Engineer: This site on a bacterial VOC domain-containing protein mixes acidic, basic and nonpolar side chains across helices and loops. How does an antibody satisfy one charge without crowding the next?

The target sequence is: MSALDSIEIKAFVPAKDYEQSKAFYQDLGFEMCSTSEMVSYFRHGHSAFLLQSFYTKEFAENLMMHLQVKDVEAWWQHVQASGVIERYGVRAEPPQDQPWRMRDFILSDPSGVLWRIGQNI

The starting antibody Fv is: VH: QVQLVQSGAEVKKPGSSVKVSCKASGYTFKNFAISWVRQAPGQGLEWMGRIFPNNGNTNYAQKFQGRVTITADKSTSTAYMELSSLRSEDTAVYYCARNGMKKTTVYALEYWGQGTTVTVSS VL: QSVLTQPPSASGTPGQRVTISCSGSSSNIGDNDVNWYQQLPGTAPKLLIYDNNKRPRGVPDRFSGSKSGTSASLAISGLQSEDEADYYCAAFDYILQSLVFGGGIKLTVL

Folding the sequences together gives this model.
């Protein structure tokens, strides 16, 4: 085992409205593993990110998160069934095939962070 | 038709607590945040906090942190606000109000309860 | 000492156009929608304007809102005696993580 081994890398995701964003990701099905006034650790399976209470419009609206999944259609159905699109008034567009051999859909979070959720095809 | 109906007026002594209820009807309760706003006599509106009933998440204005507790009961479509360690400065009308659901209305308080007068006197 | 600044009072005569101002900062009005509330004496506030310039159902079109930079305005055209009320601006402030109100402005119709 090397002293330089890494365990994981995580993005800091901004939140304009920190408690609203926490509610959004919990409703979407992420587990909030820990939470503090400034940072919350979210996980879904082996995928994780850090939600921070810090915000600038430029950062949030230019940050893009990619979640690779085994079944994009199942995830799209899950997002619709979760109620998050309507409950949080967020942008969502159904799965489409992309020229880089992926089928993905988009989902914004309440702060304007764009998630592309996709499956290799 | 959306309605928010609050519990009746309260007279309290300093150091005690008050719990105000807000019964919601006419909409899907779990889909909308509920805010609490107070107004002291002759003064302006002051936001105290809100709750997201679907998961129970809350946030409170810094001034009330540690004294206010907001809860919701999805089975009765009722939100509650409890304010502890009451002082004479807490004499006010307390309103519940429903936040909107869409991005353009999520911070708008479109529907308001009738208000609950809380008087704190020795 | 409200986070959003409004003058304490304004007045007008029936038929006039009155503009009510609200001043904030980049963390509230600058990046968030402005909402306006009307409060008649002895009643709960009523949402008058949301999303800077939109009217809920039942609000007459003589009420209009606008926003520029960190400031917002409510305009009332064709002023009527029933418009005598307190008016509040509001916005979410992402630094305070709170909905913030102006101090309110008492509009008198002469």
């Amino acid at each position: 085992m090397s002293a330089l081994d890494s365990i994981e890398i995580k993005a800091f995701v901004p939140a304009k409205d920190y408690e609203q964003s926490k509610a959004f990701y919990q409703d979407l099905g992420f587990e909030m593993c820990s939470t503090s006034e400034m940072v919350s650790y979210f996980r879904h399976g082996h995928s994780a990110f850090l939600l921070q209470s810090f915000y600038t419009k430029e950062f949030a609206e230019n940050l893009m998160m990619h979640l690779q999944v085994k079944d994009v259609e199942a995830w799209w159905q899950h997002v619709q069934a979760s109620g998050v699109i309507e409950r949080y008034g967020v942008r969502a567009e159904p799965p489409q095939d992309q020229p880089w051999r992926m089928r993905d859909f988009i989902l914004s979070d309440p702060s304007g962070v764009l998630w592309r959720i996709g499956q290799n095809i | 038709q959306v309605q928010l109906v609050q519990s009746g007026a309260e007279v309290k002594k300093p150091g005690s607590s008050v719990k105000v209820s807000c019964k919601a009807s006419g909409y899907t309760f779990k889909n909308f945040a509920i805010s609490w706003v107070r107004q002291a006599p002759g003064q302006g509106l002051e936001w105290m906090g809100r709750i997201f009933p679907n998961n129970g998440n809350t946030n409170y204005a810094q001034k009330f942190q540690g004294r206010v507790t907001i809860t919701a009961d999805k089975s009765t479509s009722t939100a509650y606000m409890e304010l502890s360690s009451l002082r004479s400065e807490d004499t006010a009308v307390y309103y519940c109000a429903r936040n909107g659901m869409k991005k353009t209305t999520v911070y708008a308080l479109e529907y308001w309860g009738q208000g609950t007068t809380v008087t704190v006197s020795s | 000492q409200s986070v959003l600044t409004q003058p304490p009072s304004a007045s007008g005569t029936p038929g006039q156009r009155v503009t009510i101002s609200c001043s904030g900062s980049s963390s509230n009005i600058g990046d968030n929608d402005v909402n306006w509330y009307q409060q008649l004496p002895g009643t709960a506030p009523k949402l008058l304007i949301y999303d800077n310039n939109k009217r809920p159902r039942g609000v007459p079109d003589r009420f209009s809102g606008s926003k520029s930079g960190t400031s917002a305005s409510l305009a009332i055209s064709g002023l009527q005696s029933e418009d005598e009320a307190d008016y509040y601006c509001a916005a979410f402030d992402y630094i305070l993580q709170s909905l913030v109100f102006g101090g309110g402005i008492k509009l008198t119709v002469l």

Analyst: All the structures and binding outcomes here are computed, not measured. Numbering runs sequentially along each chain, and antibody residues are marked heavy or light. Each design is compared with the template, the best one so far.

Engineer: What happens with heavy Arg50Gly/Phe52Tyr/Tyr107Val?

Analyst: It is expected to be a far weaker binder. In the template, heavy Arg50 forms a salt bridge with target Asp17, heavy Tyr107 hydrogen-bonds to the same residue, and heavy Phe52 rests on the adjoining helix. The variant has no reliable placement. Stripping Asp17 of these partners is a plausible cause, though no replacement is isolated.

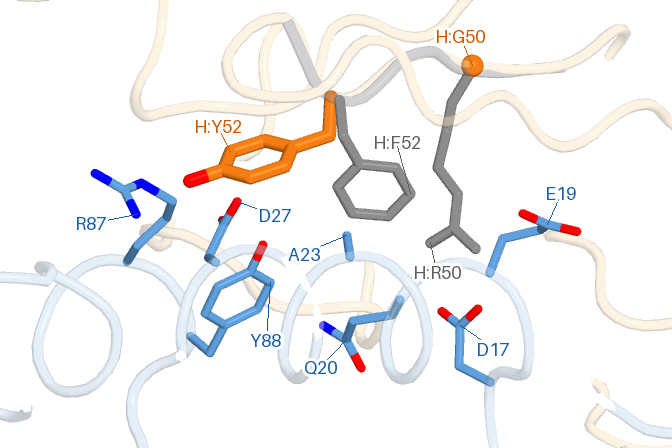
Heavy Arg50Gly/Phe52Tyr overlaid on the template pose near target Asp17, Glu19 and Gln20, with old side chains gray, new ones orange and target residues blue. Only one of the repeated predictions is pictured each time, with dashes for its possible hydrogen bonds; the text counts only contacts that most of the models share.

Engineer: And heavy Lys102Gln with light Asp31Ser?

Analyst: This is expected to hurt badly. Heavy Lys102 only grazes target Gly89, and light Asp31 skirts target Lys16, Tyr55 and Lys57. Both replacements remove a charge, but such faint contacts do not explain why the variant cannot be placed with confidence.

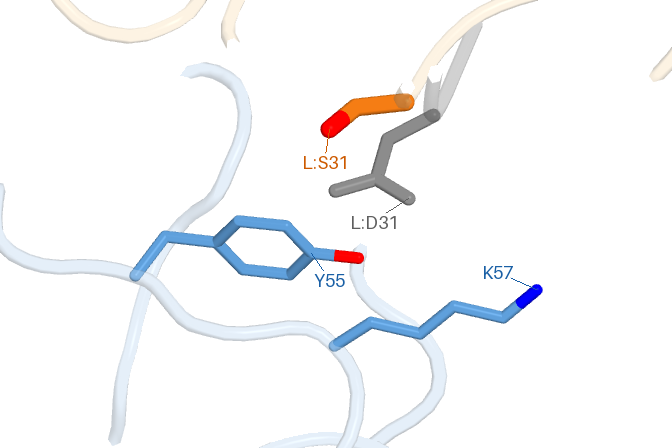
Light Asp31Ser overlaid on the template pose near target Tyr55 and Lys57.

Engineer: What about heavy Asn55Ser/Thr58Tyr, in CDR-H2?

Analyst: The pair is expected to help, and it enters the template. Heavy Ser55 stays against target Ala23 but gives up the asparagine's hydrogen bonds to that residue's backbone and to target Asp27. Heavy position 58 hardly reaches target Glu19 either way. Elsewhere, light Asp31 gains a backbone hydrogen bond to target Lys16. The local contacts leave the gain unexplained.

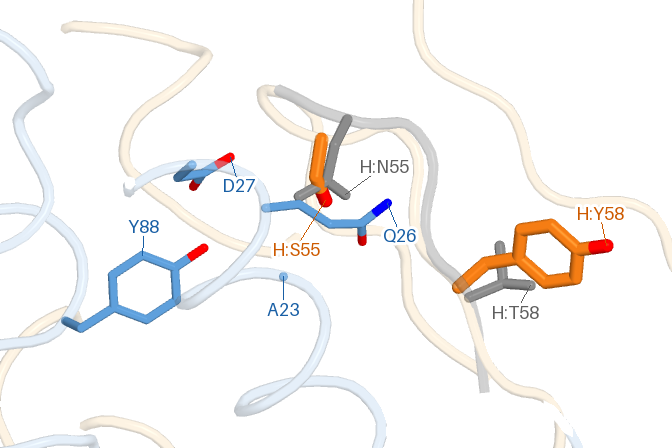
Heavy Asn55Ser/Thr58Tyr with target Ala23, Gln26 and Asp27.

Engineer: How does heavy Arg50Lys/Asn57Arg with light Phe92Ile fare?

Analyst: A much weaker binder is expected, with no dependable pose. Heavy Arg50 and light Phe92 both meet target Asp17 in the template, while heavy Asn57 hydrogen-bonds to target Gln26. Lysine keeps the charge but lacks arginine's flat, forked end, which may matter, although the other replacements could equally be responsible.

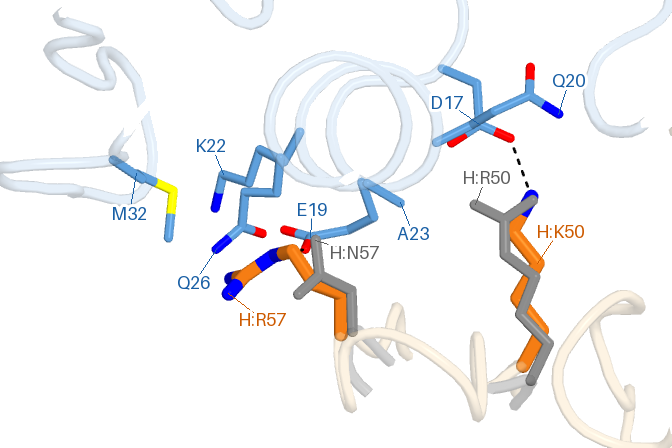
Heavy Arg50Lys/Asn57Arg with target Asp17, Glu19 and Gln26.

Engineer: And heavy Asn57Thr alone?

Analyst: It is expected to make little difference, so the template stays. Threonine leans on target Lys22, where asparagine touches Ala23 and hydrogen-bonds to Gln26. Heavy Ser55 picks up contact with target Gln26, while some packing and a like-charge approach disappear around target Glu86 and Arg87. These shifts may cancel.

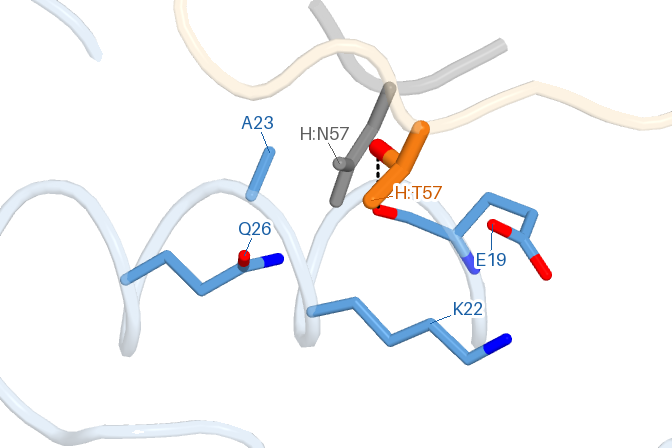
Heavy Asn57Thr with target Lys22, Ala23 and Gln26.

Engineer: What does heavy Asn31Trp with light Gln97Leu do?

Analyst: It is expected to hurt greatly. In CDR-H1, tryptophan trades a hydrogen bond to target Arg87 for packing. In CDR-L3, leucine cannot reproduce glutamine's hydrogen bonds to the backbone of target Lys16 and Tyr18, and it scarcely makes contact. Hydrophobic bulk seems a poor substitute at one or both positions.

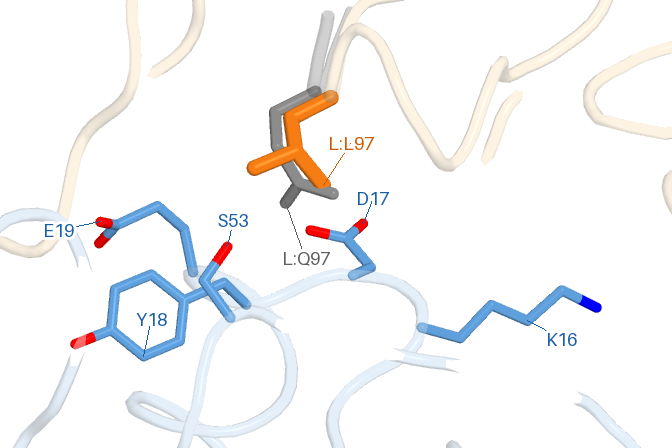
Light Gln97Leu with target Lys16, Tyr18 and Ser53.

Engineer: What about heavy Arg50Asn?

Analyst: That design is expected to be a far weaker binder, and its placement is uncertain. Asparagine is short and neutral, so it cannot supply the salt bridge to target Asp17. This single replacement shows that the predictions depend on heavy Arg50 itself.

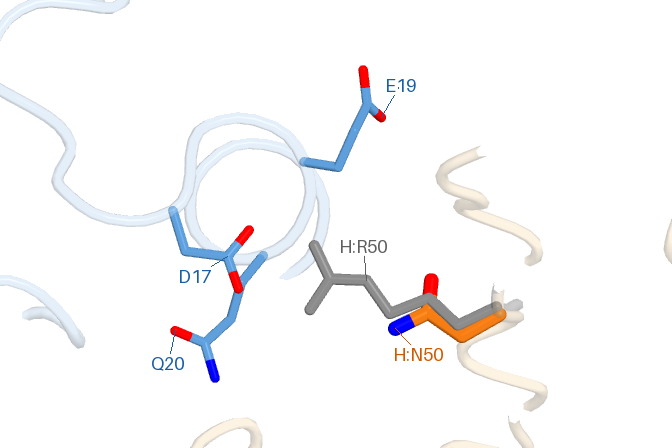
Heavy Arg50Asn overlaid on the template pose near target Asp17, Glu19 and Gln20.

Engineer: And heavy Met101Ser, in CDR-H3?

Analyst: A stronger binder is expected, and it becomes the template. Methionine lies against target Glu86 and Arg87, whereas serine's backbone hydrogen-bonds to the backbone of target Gly89. Heavy Lys30 and Asn31 gain contacts with target Arg87, though light Asp31 loses its bond to target Lys16. The smaller side chain probably lets the loop settle differently against the helix end.

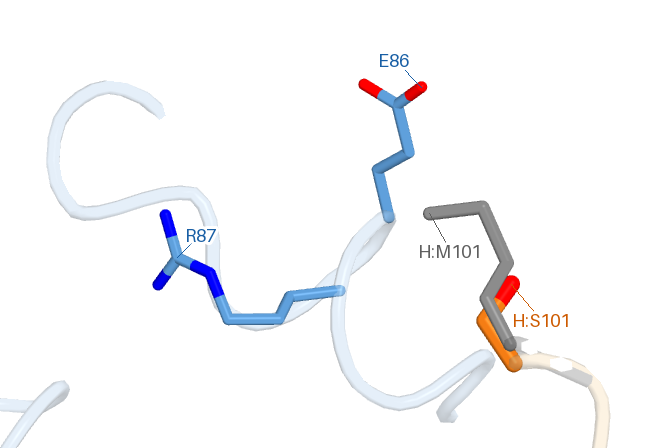
Heavy Met101Ser with target Glu86 and Arg87.

Engineer: How about heavy Tyr58Thr/Thr104Ser with light Phe92Trp?

Analyst: Together they are expected to help, and all carry forward, returning heavy position 58 to threonine. Light Trp92 keeps a ring against target Asp17 and adds a hydrogen bond to the target Lys16 backbone, which a phenylalanine side chain cannot offer. Heavy Tyr107 also gains contact with that lysine. Heavy positions 58 and 104 make little or no contact, so tryptophan is the likeliest contributor, though it is not tested alone.

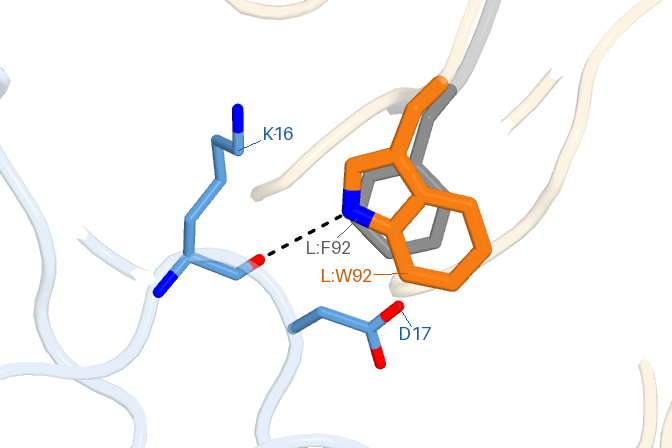
Light Phe92Trp with target Lys16 and Asp17.

Engineer: What comes of heavy Asn54Lys?

Analyst: It is expected to hurt. Lysine turns a hydrogen bond with target Asp27 into a salt bridge, but it also brings positive charge close to target Arg87, where asparagine simply packs. Heavy Lys30 and Asn31 lose their added contacts with that arginine. Repulsion may outweigh the new pairing.

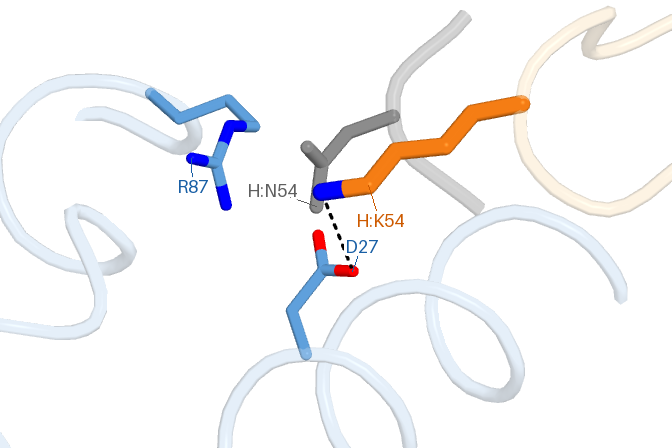
Heavy Asn54Lys with target Asp27 and Arg87.

Engineer: And heavy Ser55Tyr/Asn57Asp with light Gln97Met?

Analyst: This is expected to be a much weaker binder. With no trustworthy pose, the reasons are guesses. Tyrosine may crowd target Ala23, aspartate puts negative charge near target Glu19, and methionine lacks the amide that bonds to the backbone of target Lys16 and Tyr18.

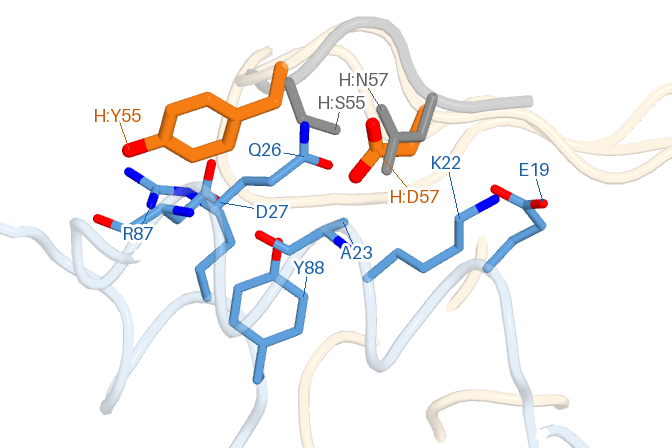
Heavy Ser55Tyr/Asn57Asp overlaid on the template pose near target Glu19, Ala23 and Gln26.

Engineer: What about heavy Asn57Thr/Thr105Gly?

Analyst: The combination is expected to help and becomes the template. Heavy Thr57 keeps the contact with target Ala23 and the hydrogen bond to Gln26, and also reaches Glu19. Heavy Phe52 shifts from target Glu19 to Tyr88, and heavy Ser101 hydrogen-bonds to target Glu86. Heavy position 105 has no lasting contact before or after. Since Asn57Thr alone is neutral on an earlier template, the gain may reflect glycine's flexibility in CDR-H3 or the intervening replacements.

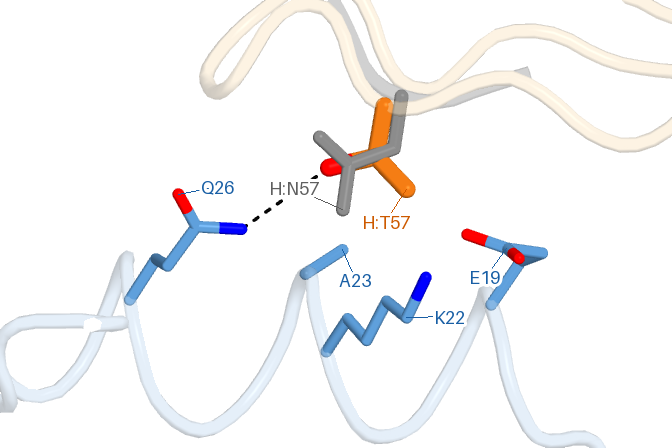
Heavy Asn57Thr with target Glu19, Ala23 and Gln26.

Engineer: How does heavy Thr57Asn/Ser101Met with light Trp92Phe compare?

Analyst: Restoring these starting residues is expected to hurt severely. Heavy position 57 loses its packing against target Glu19 and Ala23, heavy 101 its hydrogen bond to target Glu86, and light 92 its bond to the target Lys16 backbone. New bonds from light Asp31 and Asn32 to that lysine apparently do not compensate.

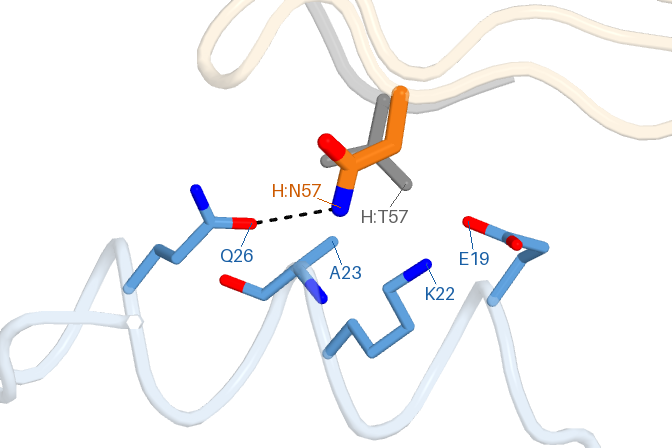
Heavy Thr57Asn with target Glu19, Ala23 and Gln26.

Engineer: And light Asn32Asp/Tyr94Trp?

Analyst: Binding is expected to stay about level, so the template is unchanged. In CDR-L1, aspartate turns a glancing contact with target Lys16 into a salt bridge, while light Trp94 covers target Lys16 and Tyr55 as tyrosine does. The cost of shedding water from the charges may offset their attraction, and heavy Asn54 also loses contact with target Arg87.

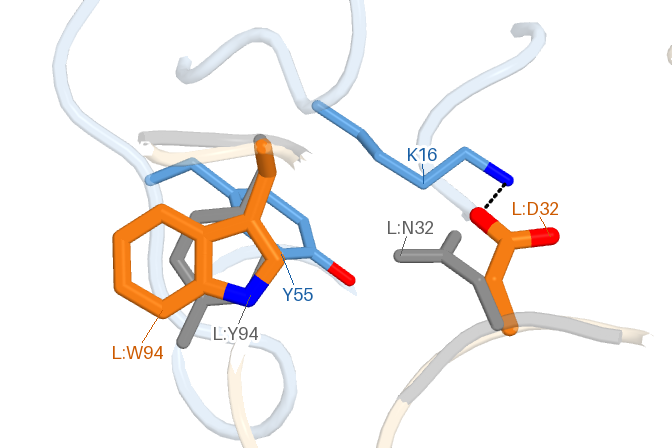
Light Asn32Asp/Tyr94Trp with target Lys16 and Tyr55.

Engineer: What happens with heavy Arg50Tyr/Thr58Lys/Tyr107Asn?

Analyst: A far weaker binder is expected, with no settled placement. Heavy position 58 is peripheral, but the other replacements remove the charge paired with target Asp17 and the tyrosine that hydrogen-bonds to target Asp17 and Gln20. Losing the arginine may be enough to explain it.

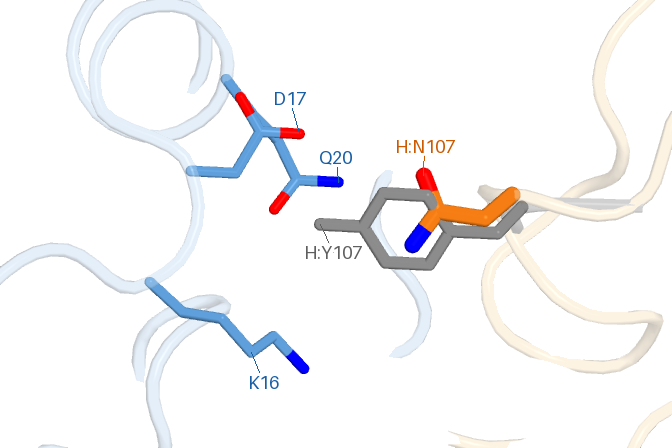
Heavy Tyr107Asn overlaid on the template pose near target Lys16, Asp17 and Gln20.

Engineer: Which design is best overall?

Analyst: The one carrying heavy Asn55Ser/Asn57Thr/Met101Ser/Thr104Ser/Thr105Gly and light Phe92Trp, which is expected to be a far stronger binder than the start.

Its sequence is: VH: QVQLVQSGAEVKKPGSSVKVSCKASGYTFKNFAISWVRQAPGQGLEWMGRIFPNSGTTNYAQKFQGRVTITADKSTSTAYMELSSLRSEDTAVYYCARNGSKKSGVYALEYWGQGTTVTVSS VL: QSVLTQPPSASGTPGQRVTISCSGSSSNIGDNDVNWYQQLPGTAPKLLIYDNNKRPRGVPDRFSGSKSGTSASLAISGLQSEDEADYYCAAWDYILQSLVFGGGIKLTVL

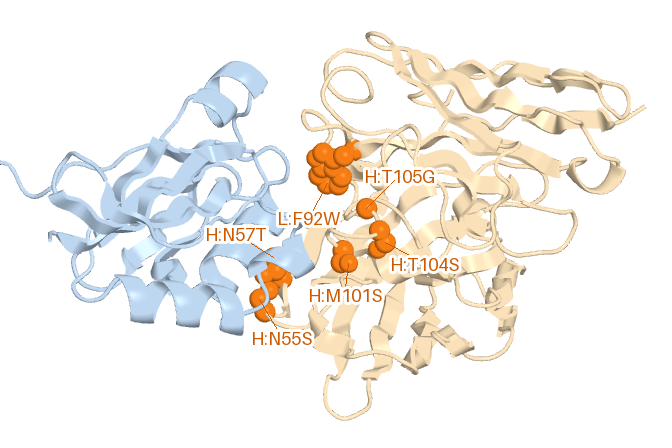
The whole final complex, with the target pale blue, the binder pale orange and side chains that differ from the start as orange spheres.

Engineer: So what does this target want from a binder?

Analyst: Most clearly, the predictions favor arginine at heavy 50, facing target Asp17. Combined replacements also support heavy Tyr107 beside it, and hydrogen-bonding side chains, light Trp92 and Gln97, against the neighbouring target backbone. Along the helix bearing target Ala23, the favored design has aromatic heavy Phe52 and compact heavy Ser55 and Thr57. Near target Glu86, serine is preferred to methionine at heavy 101, perhaps aided by glycine at heavy 105.

The predictions argue against replacing heavy Arg50, and against lysine at heavy 54, where neutral asparagine suits the opposite charges of target Asp27 and Arg87. Less certainly, they discourage hydrophobic replacements at heavy 31 and light 97, and removing the charges of heavy Lys102 and light Asp31 together.